# Substitutions in a minibinder against acyl carrier protein

The target was acyl carrier protein from Thermotogota.

Target sequence: MRDLEIYEIVKGIIVKRMGVSASTVLPQSSLTEDIGADSLELVDLMMDLEEILGIRIENSELSDVETVRDVVNLIESKRRVSV

Starting binder: SNDALADLIDEALDIAKNDGNLDAAIDALKEELEELKEEEESEEDREDIKIIESFIAFFEELKAEQQ

Backbone model:
């Protein structure tokens, strides 16, 4: 899956869960401060992404996630092979 | 609208997950995509189109990996 597709998939899941307009979701958007997700909603978003994308996200990895870009980078790191 | 896109994504994911029918999920997304492209090309519609197209591409890749 290409980087652009991952970003758009993440955006779609945020729209689905949070009911925000797709145009308001930007790479620099804070999940908590800008999009307004609370702790339970963040867990639900990550569970959706795990199921859809067939990846596993550990709770320890979530502590470093703040922005939409952070989510995309985390997902990409799980699909990439080291160079 | 936001509710319409959210409902579409939820429906497509449900079809793909519970029925295991990626073709039906793709068809549902394509039907709405064609309606959206025919109506209006506002900036909001263009963002929705990008998301729908990305889910279609994702499901098509997933289908190809299963072969």
């Amino acid at each position: 899956m290409r980087d652009l597709e991952i970003y758009e998939i993440v955006k779609g899941i945020i729209v689905k869960r949070m009911g925000v307009s797709a145009s308001t979701v930007l790479p620099q958007s804070s999940l908590t401060e800008d999009i307004g997700a609370d702790s339970l909603e963040l867990v639900d978003l990550m569970m959706d992404l795990e199921e859809i994308l067939g990846i596993r996200i550990e709770n320890s990895e979530l502590s470093d996630v703040e922005t939409v870009r952070d989510v995309v980078n985390l997902i990409e790191s799980k699909r990439r092979v080291s160079v | 609208s936001n509710d319409a896109l959210a409902d579409l994504i939820d429906e497509a994911l449900d079809i793909a997950k519970n029925d295991g029918n990626l073709d039906a999920a793709i068809d549902a997304l394509k039907e709405e995509l064609e309606e959206l492209k025919e109506e209006e090309e506002s900036e909001e519609d263009r963002e929705d189109i990008k998301i729908i197209e990305s889910f279609i591409a994702f499901f098509e890749e997933l289908k190809a990996e299963q072969q």

All structures and binding effects described here were computed, not measured.

## Trial 1

With Asn2Thr and Ile9Lys, the binder was predicted to bind far more weakly than the starting design, the initial reference. Its loop residue Asn2 had touched target Val20 and Ser21, while Ile9 in helix 1 lay against target Gly12 and Lys16. The variant could not be placed reliably, possibly because Lys9 brought a positive charge beside target Lys16.

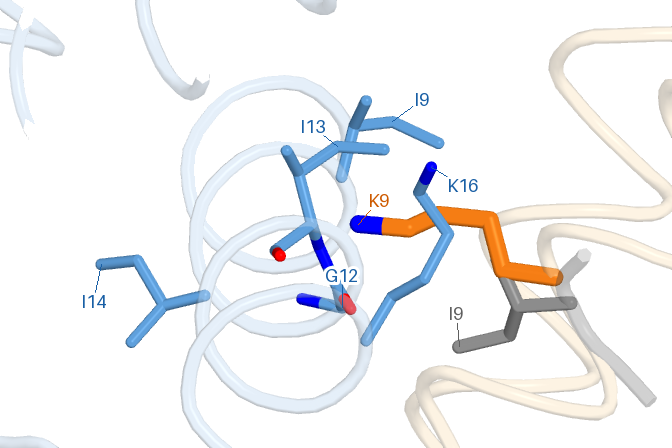
Ile9Lys overlaid on the reference pose, with the old side chain gray, the new one orange and target residues, including Gly12 and Lys16, blue. The close-ups each come from a single predicted structure, whose polar contacts are dashed; a bond that most other predictions lack is treated as absent in the text.

## Trial 2

Asn2Trp with Ile51Asp was strongly disfavored by the calculation. Ile51, in binder helix 3, had rested against target Lys11 and Gly12. No dependable complex emerged, but either burying a carboxylate there or accommodating tryptophan in the loop could have been costly.

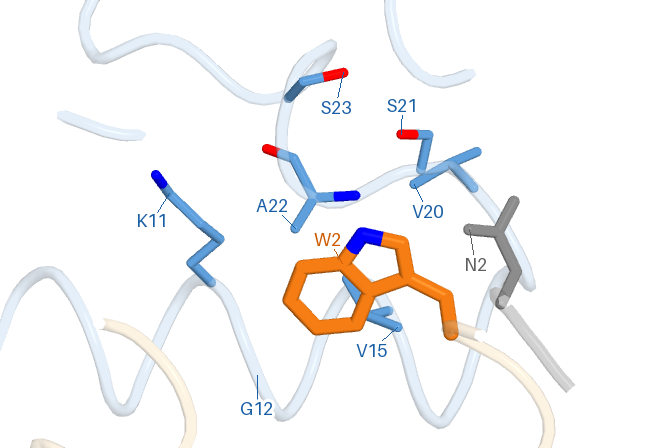
Asn2Trp overlaid on the reference pose, near target Val15, Val20 and Ser21.

## Trial 3

Predicted binding was reduced by Asp48Leu and Ser54Val, both in helix 3. Position 48 only grazed target Ala22, before and after. Val54 kept serine's contact with target Glu8 and added Glu5 and Ile9, while binder Glu44 gained a hydrogen bond to the target Ala22 backbone. These gains did not explain the decline.

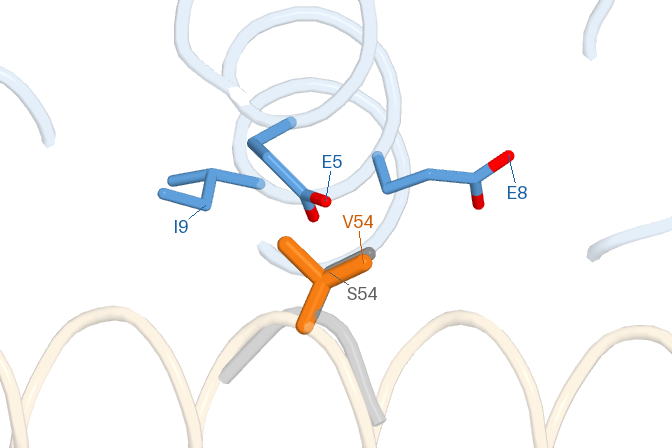
Ser54Val with target Glu5, Glu8 and Ile9.

## Trial 4

Phe55Leu and Phe58Val were expected to reduce affinity greatly. In helix 3, Phe55 had covered target Ile9, Gly12 and Ile13, and Phe58 had met target Ile9, Ile52 and Leu53. Shrinking both probably left this hydrophobic surface poorly filled, although the variant's placement was uncertain.

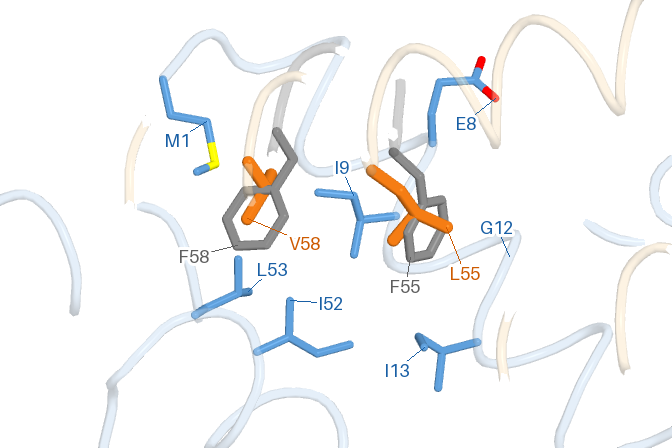
Phe55Leu and Phe58Val with target Ile9, Gly12, Ile13, Ile52 and Leu53.

## Trial 5

The variant carrying Asn2Arg and Asp10Asn was predicted to bind much worse, and had no well-defined bound position. Asp10 in helix 1 had contacted target Lys16. Removing its negative charge may have weakened an attraction, while arginine may have fitted poorly beside target Val20 and Ser21.

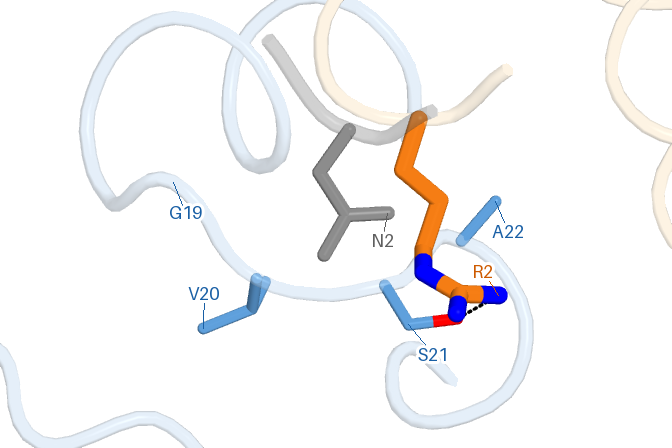
Asn2Arg with target Gly19, Val20, Ser21 and Ala22.

## Trial 6

Leu5Lys and Leu13Val sharply reduced predicted binding. In helix 1, Leu5 had touched target Val15, and Leu13 had reached target Lys16 and Ile52. The new contacts could not be assigned, but charging one hydrophobic position and shortening another plausibly loosened this helix's hold.

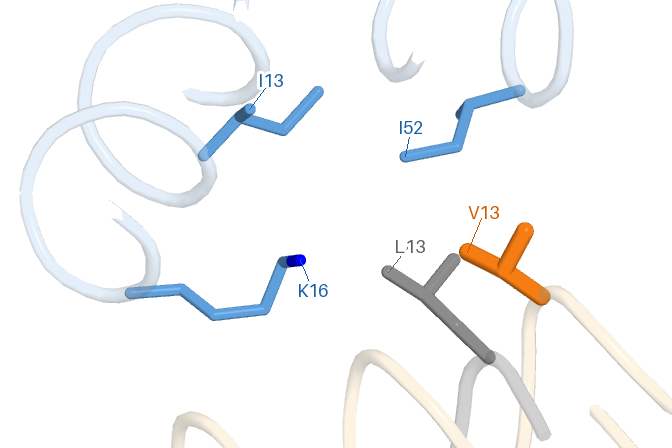
Leu13Val with target Ile13, Lys16 and Ile52.

## Trial 7

With Ile51Val and Ala57Thr, the binder was predicted to bind more tightly. The smaller Val51 retained target Lys11 but gave up Gly12. Farther along helix 3, Ala57 had brushed target Glu5, whereas Thr57 brushed Arg2 and Leu4. Binder Glu47 also gained contact with target Ala22. The helix may have settled more comfortably, though neither substitution could be credited alone. This variant became the reference.

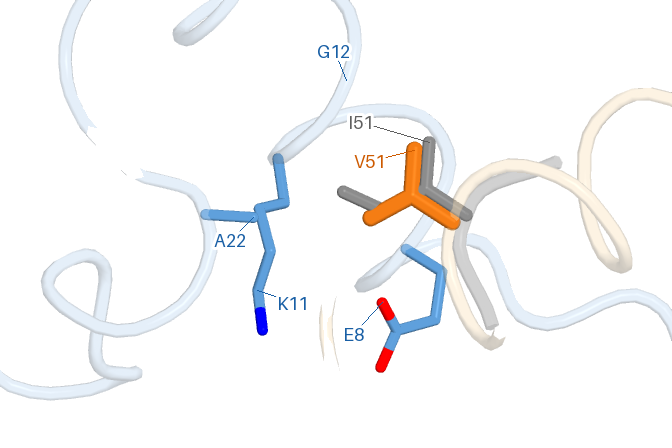
Ile51Val with target Glu8, Lys11, Gly12 and Ala22.

## Trial 8

Glu47Pro and Phe55Leu were heavily disfavored by the calculation relative to the new reference. Glu47 had formed a salt bridge with target Lys11 and touched Ala22 and Ser23. No trustworthy complex was obtained; proline may have disturbed helix 3, and leucine may have covered target Gly12 less well than a flat ring.

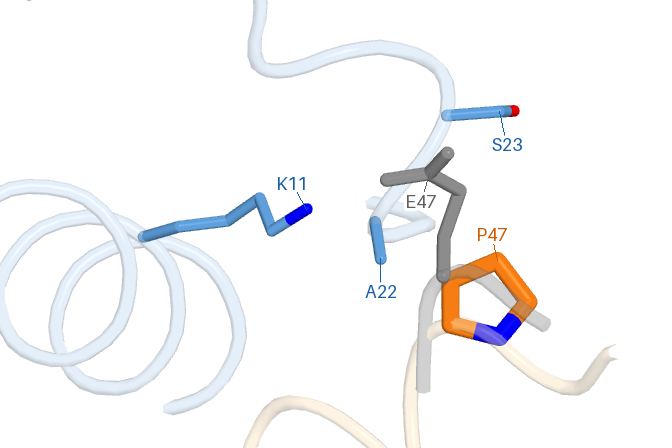
Glu47Pro with target Lys11, Ala22 and Ser23.

## Trial 9

Predicted binding was greatly reduced by Leu13Arg and Glu44Leu. Glu44 in helix 3 had only skirted target Ser21 and Ser23, making position 13 the likelier cause. Arginine there would bring positive charge beside target Lys16 and hydrophobic Ile52, although the bound arrangement remained unresolved.

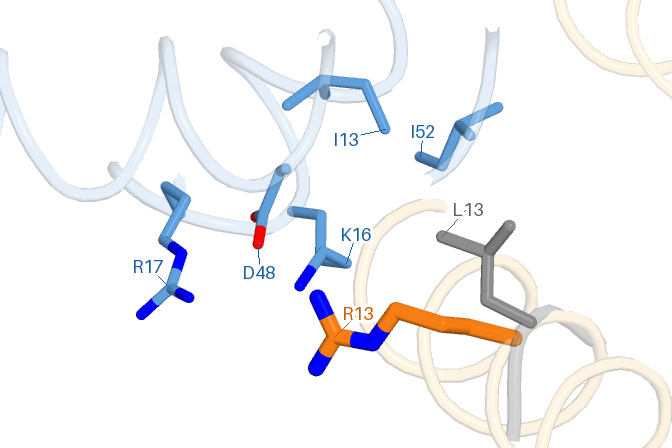
Leu13Arg overlaid on the reference pose, near target Lys16, Arg17 and Ile52.

## Trial 10

Ile9Phe with Phe55Ile was predicted to bind far more weakly. Both original side chains had contacted target Gly12, from different helices. Exchanging them preserved composition but yielded no reliable placement, suggesting that shape mattered here as well as hydrophobicity.

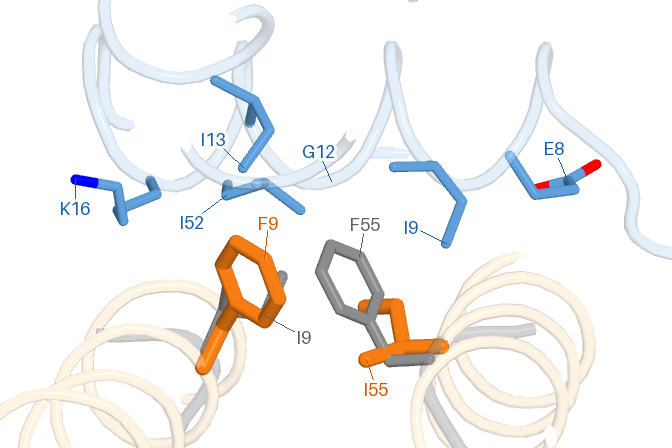
Ile9Phe and Phe55Ile overlaid on the reference pose, near target Ile9, Gly12, Ile13 and Lys16.

## Trial 11

Glu47Asp and Phe58Glu were expected to reduce affinity substantially. Asp47 lost the salt bridge to target Lys11. In this reference, Phe58 had contacted target Leu4, Ile52 and Leu53. Glu58 kept the latter two and gained a salt bridge to target Arg79 and a backbone hydrogen bond with Glu5, but also approached Glu5's negative charge. Repulsion and the cost of desolvating a carboxylate may have outweighed the new bonds.

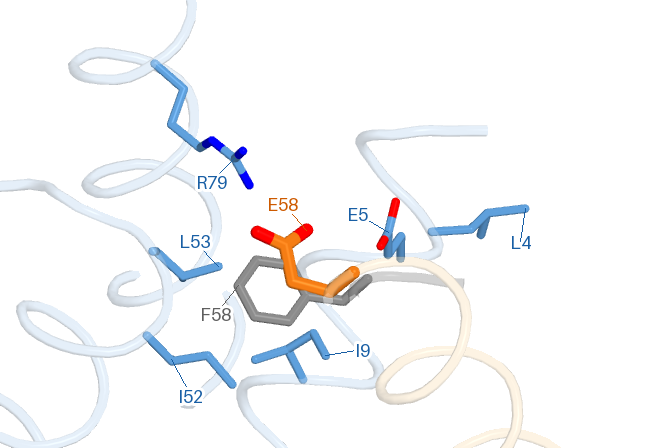
Phe58Glu with target Leu4, Glu5, Ile52, Leu53 and Arg79.

## Trial 12

The calculation strongly disfavored Glu47Leu with Glu61Ala, and gave no credible bound structure. Leu47 could not keep the salt bridge to target Lys11, while Glu61 in helix 3 had made only glancing contact with target Arg2 and Leu4. These contacts left the cause unclear.

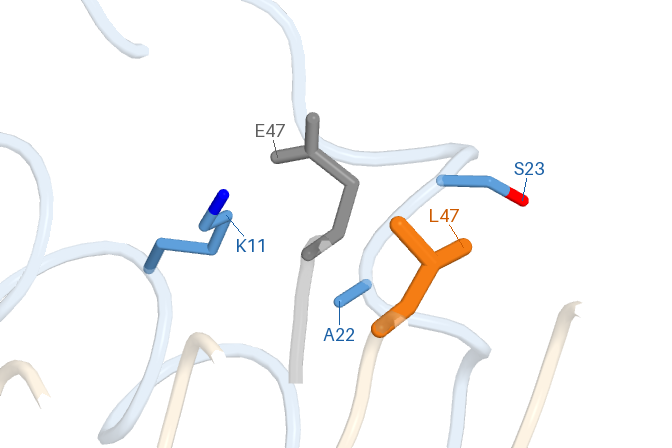
Glu47Leu with target Lys11, Ala22 and Ser23.

## Trial 13

With Ile9Met and Leu13Val, the design was predicted to bind worse. Met9 still met target Gly12 and Lys16, and Val13 still met target Lys16 and Ile52. Elsewhere, binder Lys17 gained target Ile52 and binder Asn2 lost target Val20. Because the substituted positions kept their partners, a subtler loss of fit seemed possible.

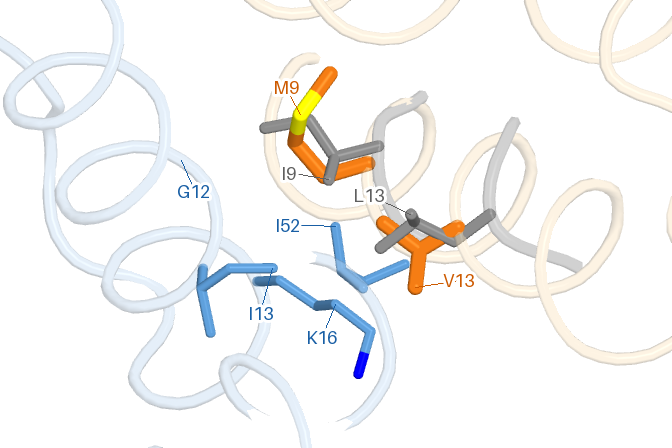
Ile9Met and Leu13Val with target Gly12, Ile13, Lys16 and Ile52.

## Trial 14

Ala6Gln and Ile9Tyr reduced predicted binding by a wide margin. Ala6 had sat against target Val15, near the contact between binder Ile9 and target Gly12. Two larger side chains may have crowded helix 1 off this surface, though no firm pose was available to confirm it.

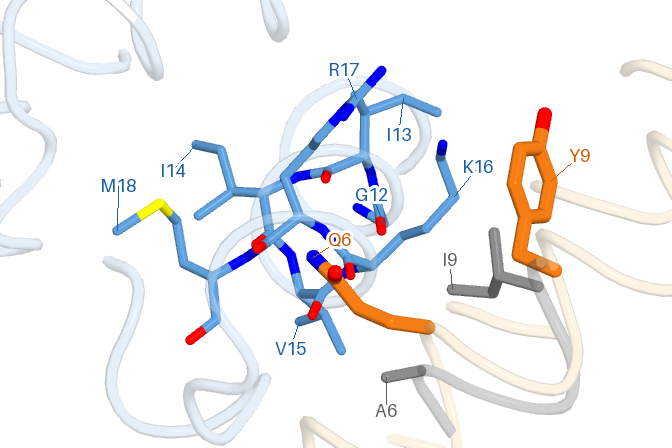
Ala6Gln and Ile9Tyr overlaid on the reference pose, near target Gly12, Val15 and Lys16.

## Trial 15

Glu47Ala and Phe58Leu were expected to enhance affinity. Ala47 kept target Ala22 and Ser23, shedding both the Lys11 salt bridge and a close approach to negatively charged Glu8. Leu58 retained target Leu4, Ile52 and Leu53 and added Ile9, while binder Thr57 settled against target Leu4. Better hydrophobic fit, relief of repulsion or both may have contributed. This variant became the reference.

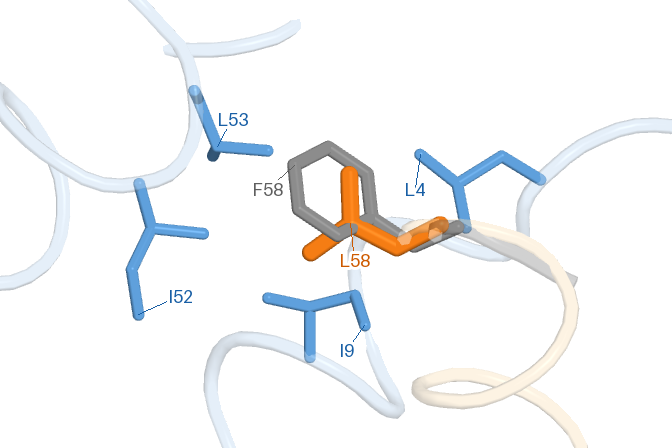
Phe58Leu with target Leu4, Ile9, Ile52 and Leu53.

## Trial 16

Asn2Pro and Lys50Ser left predicted binding essentially unchanged. Asn2 had no consistent partner in this reference, whereas Pro2 contacted target Val20 and Ser21. In helix 3, Ser50 largely lost lysine's contact with target Glu8. The gain and loss may have offset each other, and the reference was retained.

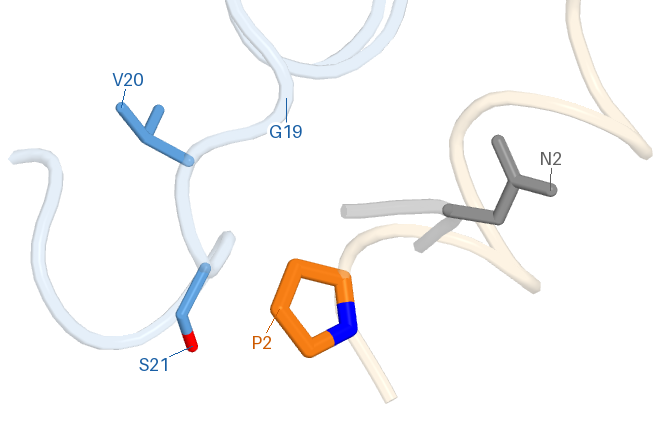
Asn2Pro near target Gly19, Val20 and Ser21, with the earlier binder overlaid on the new pose.

## The resulting design

The best design overall came from trial 15 and carried Glu47Ala, Ile51Val, Ala57Thr and Phe58Leu. It was predicted to bind better than the starting binder, with a confidently modelled interface.

Final binder: SNDALADLIDEALDIAKNDGNLDAAIDALKEELEELKEEEESEEDRADIKVIESFITLFEELKAEQQ

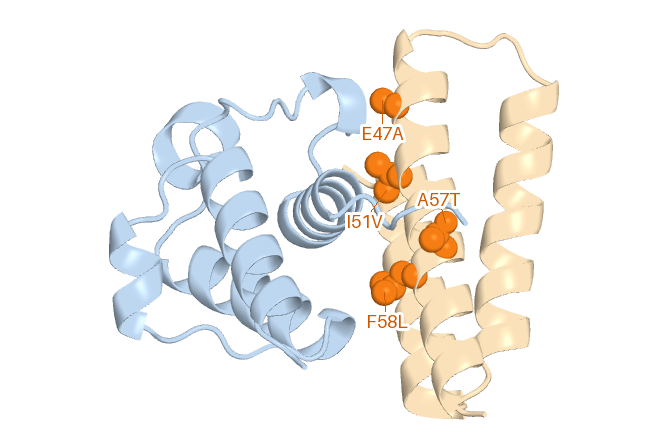
The final complex, with the target pale blue, the binder pale orange and side chains differing from the start as orange spheres.

## What the predictions favored

The predictions favored a closely fitted hydrophobic face across two binder helices, although paired substitutions left individual preferences tentative. In helix 1, aliphatic Leu5, Ile9 and Leu13 and small Ala6 covered target Gly12, Val15, Lys16 and Ile52. Alongside them, binder Asp10 and Lys17 complemented the charges of target Lys16 and Glu51.

In helix 3, the favored arrangement kept aromatic Phe55 over target Ile9, Gly12 and Ile13, with leucine at position 58 against target Leu4, Ile9, Ile52 and Leu53. Compact Ala47, Val51, Ser54 and Thr57 surrounded this core, and a salt bridge to target Lys11 was dispensable.

The calculations argued against introducing charge at binder positions 5, 9, 13, 51 or 58, adding bulk at 6 or 9, shortening Leu13 or removing the Phe55 ring.